# Shaping a nanobody against a bacterial monooxygenase

A leucine sits on a helix of the target, offering a hydrophobic foothold with acidic side chains nearby. The target is an antibiotic biosynthesis monooxygenase from Actinomycetota, and the binder is a nanobody. Nothing here was measured: structures and binding outcomes alike are computational predictions.

Target sequence: MLQDRRSTLMARPGLVIQFKTKPDTAEQFNDILVRALEHVEAEAGTRPWLTLRAEQDPTVFFLVDLFDDEDARNAHLGGAAAELILGTGGDLLAEAPTPVPTTLVAGKAV

Starting nanobody: DVQLQESGGGLVQAGGSLRLSCAASGSIDSMLLVGWWRQAPGKEREFVARIIRGKKIKLADSVKGRFTISIDSAENTLALQMNRLKPEDTAVYYCFAIGLGSYWGQGTQVTVSS

The two are predicted to dock like this:
Amino acid sequence: MLQDRRSTLMARPGLVIQFKTKPDTAEQFNDILVRALEHVEAEAGTRPWLTLRAEQDPTVFFLVDLFDDEDARNAHLGGAAAELILGTGGDLLAEAPTPVPTTLVAGKAV
Amino acid sequence: DVQLQESGGGLVQAGGSLRLSCAASGSIDSMLLVGWWRQAPGKEREFVARIIRGKKIKLADSVKGRFTISIDSAENTLALQMNRLKPEDTAVYYCFAIGLGSYWGQGTQVTVSS
Repeated sequence: MLQDRRSTLMARPGLVIQFKTKPDTAEQFNDILVRALEHVEAEAGTRPWLTLRAEQDPTVFFLVDLFDDEDARNAHLGGAAAELILGTGGDLLAEAPTPVPTTLVAGKAV
Repeated sequence: DVQLQESGGGLVQAGGSLRLSCAASGSIDSMLLVGWWRQAPGKEREFVARIIRGKKIKLADSVKGRFTISIDSAENTLALQMNRLKPEDTAVYYCFAIGLGSYWGQGTQVTVSS
């Protein structure tokens, strides 16, 4: 019943999401992502959770996160951070967001 | 993989009503977000309405008071009731959902004549 630690780490689910804001709402969206961190801190199985802003297009943001398992990913999607980002944050977007479910291939400090 | 299919579009006179429906292959109630976007000729696709977790509703200011979004759990469909339609509402209407990924329907044409 014990899994290889390497196999367990390699099986970790994640999400990658791109956001594109309207030209005049990028700073508000940035603030929404900063606010969402408080809710993510309460999610024991969400680690890491990273939000990134593109340097050459400040209206483009990326969210990259990993979860301990599928249950943790589902809990995150049902949680307050996801609701804040897609609710209030979603109103600031020019395009519908594009979440991509992933599986960890390799990582450092994760 | 979730497949979405819209229906209910058509031609209607200004002031009239239409009801759009979106059938899903997966459970709509389990989606984080379900909603509608529209695209008029020569314009970018724009937000119309959405429901988060089957409960939190938001409508675009341009349709507030005229459109209603709802989920029919028994039929597993998302609906958009469109009342007091205006020529400016003419567009292709797309059903949209977010779960583990994002999913789009193929769209249904709504044309509002003067």

Numbering runs sequentially along each chain. That leucine, Leu86, initially met the binder's Leu32 in CDR1. CDR2 faced the target's Glu83 and Asp91, while CDR3 and two framework tryptophans lay along its proline-rich stretch from Ala94 to Pro101.

In each round, a script made changes to the running best, and only predicted improvements were carried forward.

## Round 1: G54S+K58S

In CDR2, Gly54 had no stable partner, while Lys58 formed a salt bridge with target Asp91. The double mutant was predicted to bind more avidly and became the running best.

Ser54 hydrogen-bonded to target Glu83, and Ser58 only grazed Asp91. The binder's Arg50 gained a bond to the target's Gly90 backbone, while its Arg53 let go of Leu77 and Gly78. Removing the lysine may have made room for Arg50, though neither change was tested alone.

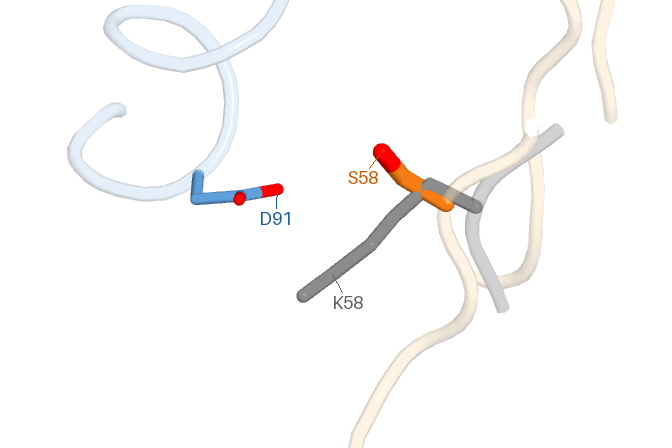
K58S beside target Asp91, with the old side chain gray, the new one orange and the target's residues blue. The close-ups each come from a single predicted structure, whose polar contacts are dashed; a bond that most other predictions lack is treated as absent in the text.

## Round 2: R50S+S54H+K56N

In CDR2, Arg50 bonded to the target's Gly87 and Gly90 backbone and paired with Asp91; Ser54 bonded to target Glu83, and Lys56 to Thr88. Given these changes, predicted binding dropped sharply.

Asn56 took over the bond to Glu83, but His54 found no lasting contact and Ser50 merely brushed target Leu86. Losing the arginine's network probably contributed.

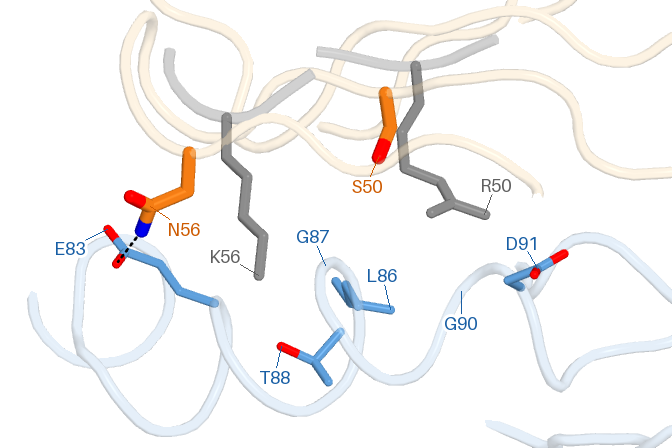
R50S and K56N with target Glu83, Gly87, Thr88, Gly90 and Asp91.

## Round 3: I52P+G99L

Ile52 in CDR2 rested on target Gly87, and Gly99 in CDR3 skimmed target Leu77. In the predictions, the pair seemed to hurt badly.

Pro52 kept only faint contact, and Leu99 added none. Proline restricts the backbone and may have distorted CDR2, although losing glycine's flexibility could also have mattered.

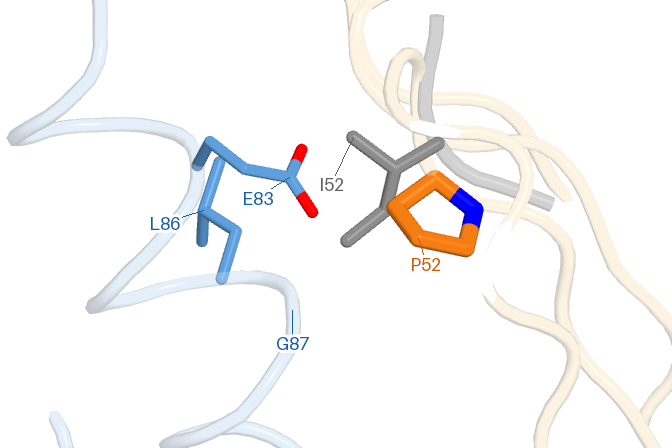
I52P with target Glu83, Leu86 and Gly87.

## Round 4: R50H+I52F+G101L

Arg50 held its polar network, Ile52 lay against target Gly87, and CDR3's Gly101 hardly reached target Pro99 and Pro101. With all three replaced, binding was expected to be comparable, so the running best stayed.

His50 bonded to the target's Leu86 backbone, Phe52 covered Glu83, Leu86 and Gly87, and Leu101 met Pro101. Broader packing may have offset the lost salt bridge.

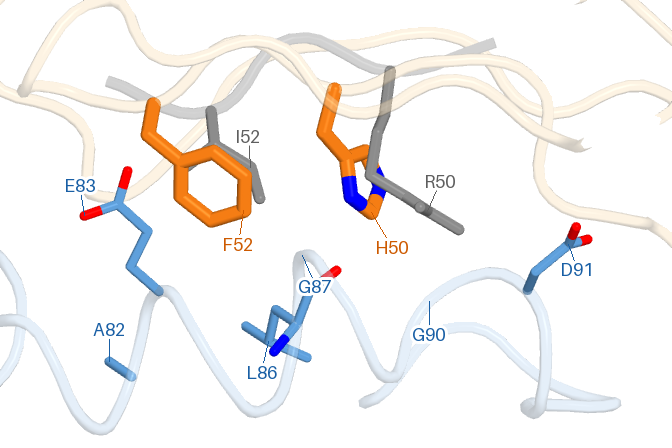
I52F and R50H with target Glu83, Leu86, Gly87 and Asp91.

## Round 5: I98R

Ile98 in CDR3 nestled against target Leu86 and Pro99. The I98R mutant was predicted to bind far less avidly.

No reliable bound arrangement emerged, so there were no new contacts to inspect. A long, charged side chain probably fitted poorly between these nonpolar residues.

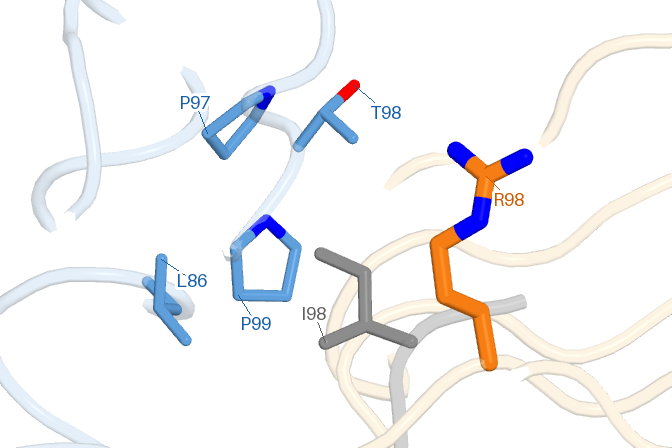
I98R with target Leu86, Pro97, Thr98 and Pro99.

## Round 6: S54K+S58F

Ser54 bonded to target Glu83, while Ser58 lightly touched target Asp91. Given both changes, computed binding stayed about level, and neither was kept.

Lys54 made no stable contact, despite the nearby acid, and Phe58 settled on target Gly87. The ring's packing may have compensated for the missing hydrogen bond.

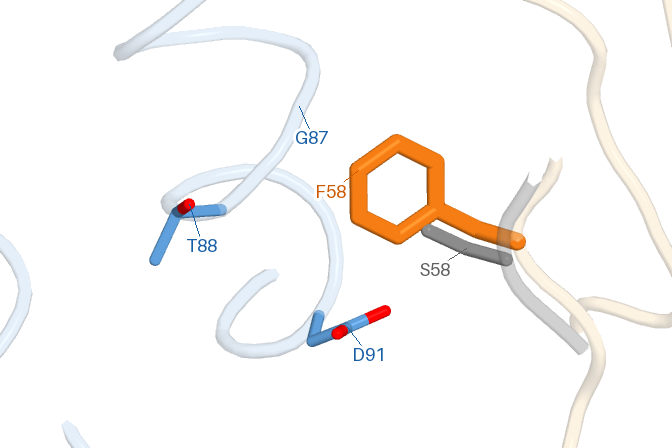
S58F with target Gly87, Thr88 and Asp91.

## Round 7: K56L+L100F

Lys56 hydrogen-bonded to target Thr88, and CDR3's Leu100 leaned on target Arg73. These changes seemed to hurt modelled binding severely.

The nanobody could not be placed with confidence, so contacts cannot say whether the lost bond or the bulkier ring was responsible.

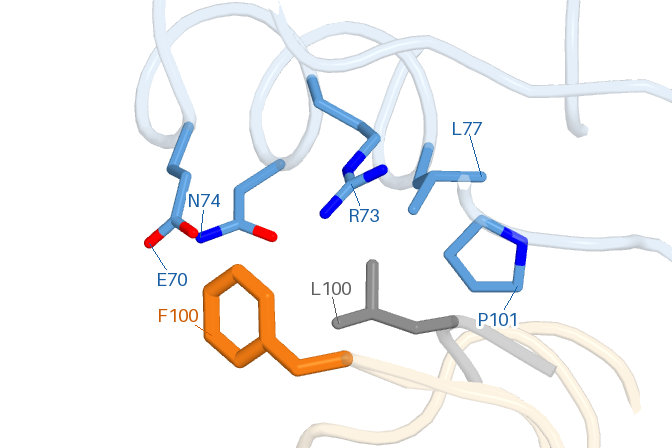
L100F with target Arg73, Asn74, Leu77 and Pro101.

## Round 8: L33A+R50S

Leu33 in CDR1 just reached target Leu86, while Arg50 engaged target Gly87, Gly90 and Asp91. With both shortened, binding was expected to be poorer.

Neither new residue held a contact. Fresh hydrogen bonds from Ser58 and Gly101 to the target's backbone apparently could not make up the loss.

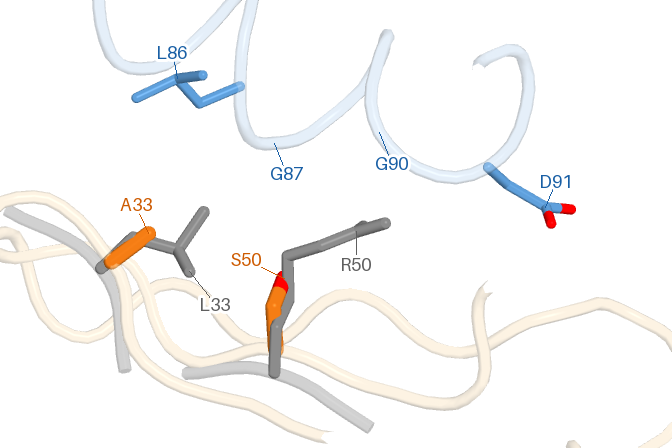
R50S and L33A with target Leu86, Gly87, Gly90 and Asp91.

## Round 9: I52F+S102R

Ile52 sat on target Gly87, and CDR3's Ser102 skirted target Pro97 through Pro99. The mutant was predicted to bind much less avidly.

Phe52 again spread across the helix, and Arg102 bonded to target Ala96 and Thr98. However, framework Trp104 lost Ala96, and Arg50 lost target Gly90. The new arginine may have displaced packing worth more than its bonds.

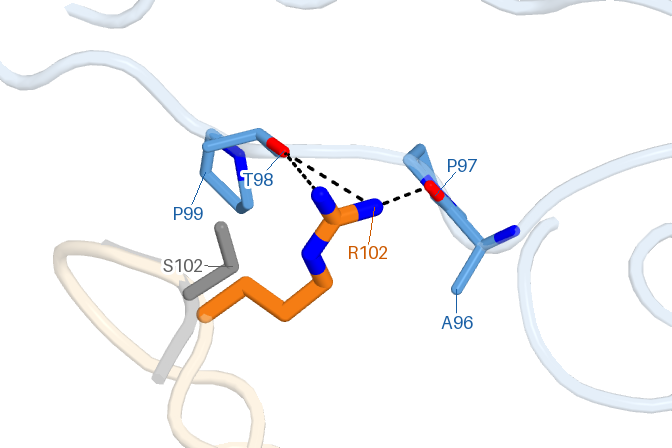
S102R with target Ala96, Pro97, Thr98 and Pro99.

## Round 10: L33I+R50T+G99R

Leu33 and Gly99 grazed target Leu86 and Leu77, respectively, and Arg50 supplied its backbone bonds and salt bridge. Given these three changes, predicted binding fell steeply.

Ile33 pressed against Leu86, but Thr50 scarcely reached the target and Arg99 found no partner. The binder's Leu32, Ser54 and Phe96 also lost contacts, suggesting a widespread disturbance.

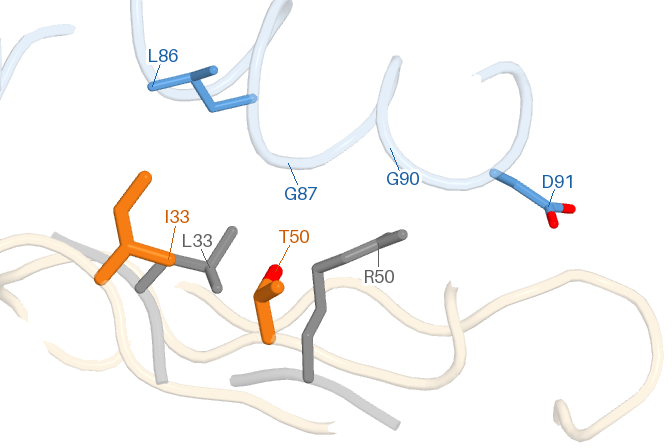
R50T and L33I with target Leu86, Gly87, Gly90 and Asp91.

## Round 11: L100E

Leu100 lay against target Arg73. The L100E change seemed to hurt predicted binding greatly.

Glu100 formed no salt bridge with that arginine and only brushed target Pro99 and Pro101, while Ile52 lost target Gly87. In this setting, the binder apparently traded useful packing for an unpaired charge.

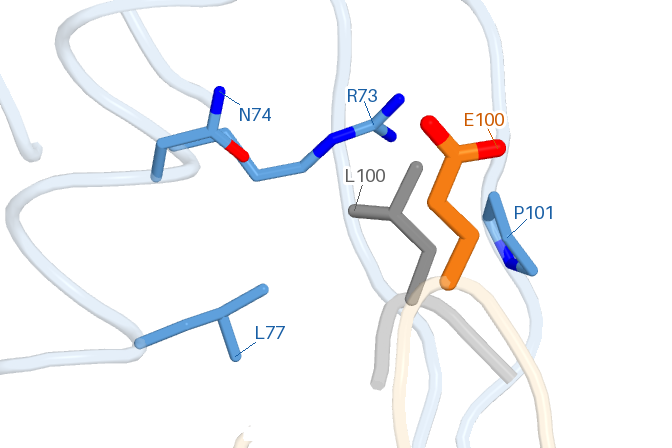
L100E with target Arg73, Asn74, Leu77 and Pro101.

## Round 12: S54R+F96V

Ser54 bonded to target Glu83, and CDR3's Phe96 covered target Ala96. With both replaced, binding was expected to be far poorer.

Neither replacement made a lasting contact. Since round 6 had tolerated losing Ser54, suspicion falls on valine being too short to reach Ala96, though it was not tested alone.

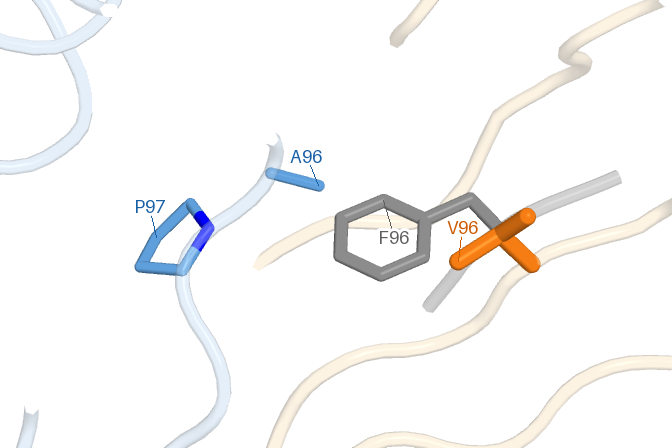
F96V with target Ala96 and Pro97.

## Round 13: R50I+I52F+L100K

Arg50 and Ile52 gripped the target around Gly87, and Leu100 touched target Arg73. The triple mutant was predicted to bind far less avidly.

No dependable complex resulted. Isoleucine cannot reproduce arginine's polar bonds, and lysine might be repelled by Arg73, but both explanations are conjecture.

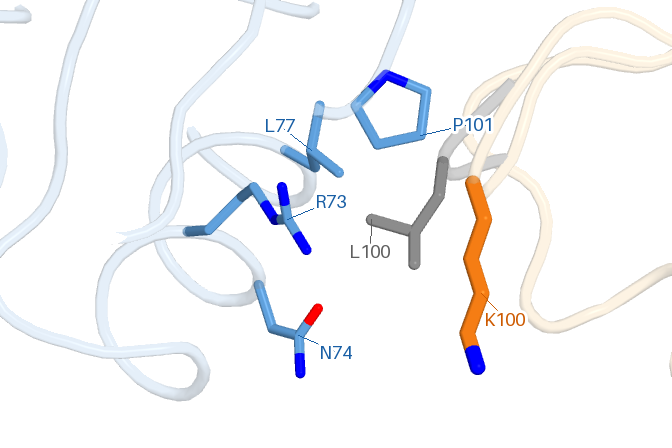
L100K, laid onto the earlier design's pose, with target Arg73, Asn74, Leu77 and Pro101.

## Round 14: S54H+L100W+G101V

The binder's Ser54 bonded to Glu83, Leu100 rested on Arg73, and Gly101 skimmed the target's Pro99 and Pro101. Given these changes, computed binding dropped a long way.

Trp100 contacted target Arg73, Asn74 and Leu77, and Val101 met Pro101, while His54 lost Glu83. The contacts alone do not explain so large a decline.

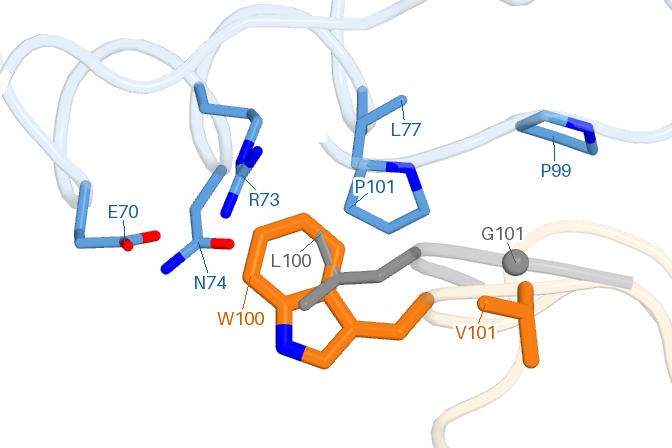
L100W and G101V with target Arg73, Asn74, Leu77, Pro99 and Pro101.

## Round 15: L100E+S102A

Leu100 leaned on target Arg73, and Ser102 lightly touched target Pro97 through Pro99. The pair seemed to hurt modelled binding.

Glu100 again made only glancing contacts, while Ala102 tucked against target Thr98. That packing may explain why the setback was smaller than with L100E alone.

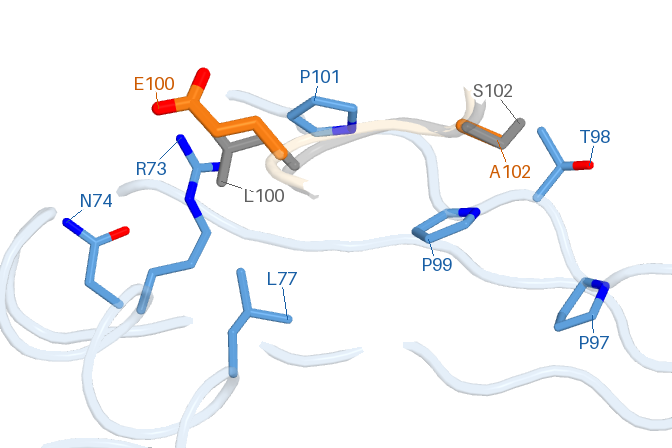
L100E and S102A with target Arg73, Thr98, Pro99 and Pro101.

## Round 16: I52L

Ile52 rested on target Gly87. With I52L, binding was expected to be better, and this design became the running best.

Leu52 reached target Leu86 as well as Gly87, although Arg50 lost its bond to target Gly90. Leucine branches farther from the backbone than isoleucine, which probably let the same volume fit the helix more snugly.

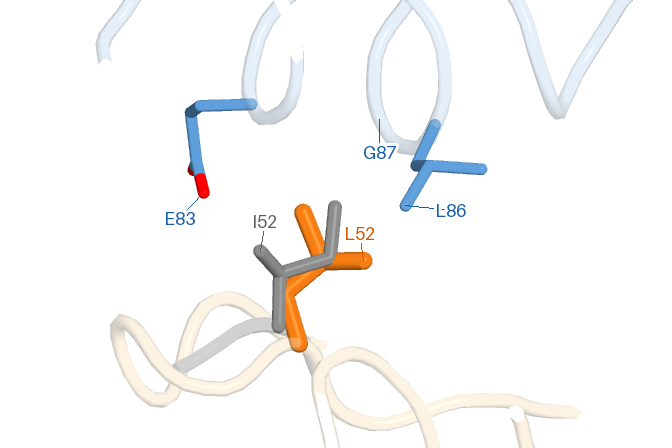
I52L with target Glu83, Leu86 and Gly87.

## Round 17: L32A+G99N+L100E

Leu32 touched target Leu77 and Leu86, Gly99 had no stable partner, and Leu100 contacted target Arg73 and Pro101. The triple mutant was predicted to bind more avidly, and all three changes were kept.

Ala32 retained Leu77, while the binder's Leu33 took over Leu86. Asn99 made only light contacts, and Glu100 lay on Pro101. Leu52 and Arg53 gained target Glu83 and Gly78, respectively. Glutamate had been unfavorable twice, so its altered surroundings may have let the loops settle differently; no single change can take the credit.

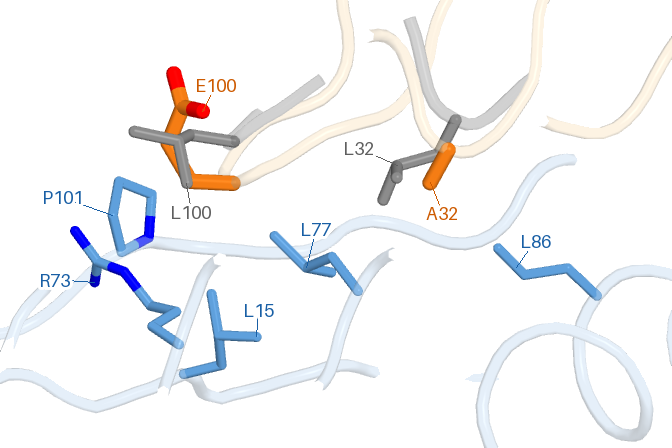
L100E and L32A with target Arg73, Leu77, Leu86 and Pro101.

## The design and its lessons

The overall best carried L32A+I52L+G54S+K58S+G99N+L100E. It was predicted to bind far better than the starting nanobody, with a confidently modelled interface.

Final nanobody: DVQLQESGGGLVQAGGSLRLSCAASGSIDSMALVGWWRQAPGKEREFVARILRSKKISLADSVKGRFTISIDSAENTLALQMNRLKPEDTAVYYCFAINEGSYWGQGTQVTVSS

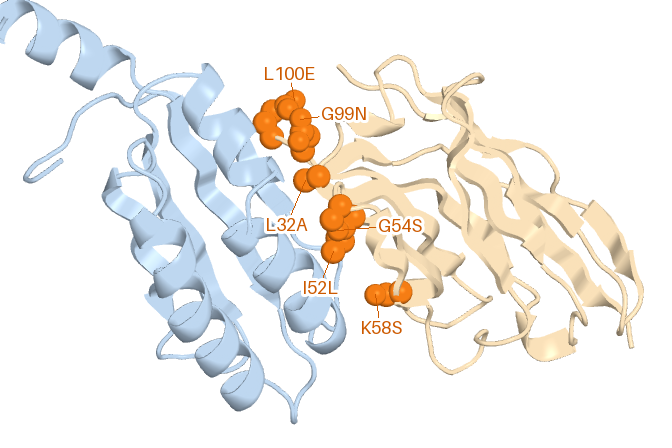
The whole final complex, with the target pale blue, the binder pale orange and side chains that differ from the start as orange spheres.

Along the target's helical surface from Glu83 to Asp91, the predictions favor hydrophobic packing flanked by polar bonds. The binder's Leu33 and Leu52 cover Leu86, a small serine at 54 bonds to Glu83, and Arg50 reaches both the backbone and Asp91. Every design with serine, threonine or isoleucine at 50 fared worse, while histidine broke even alongside added packing.

Along the proline-rich stretch, they favor the binder's aromatic Trp37, Phe96 and Trp104 around target Ala96, a nonpolar Ile98, and a small residue at 102. They argue against arginine at 98 and, less directly because other changes came along, against arginine at 102, valine at 96 and proline at 52.

Binder position 100 depends on its surroundings. Designs with an aromatic residue or lysine there fared poorly, and the predictions favor glutamate only in the company of Ala32, Leu52 and Asn99, so those residues are best kept together.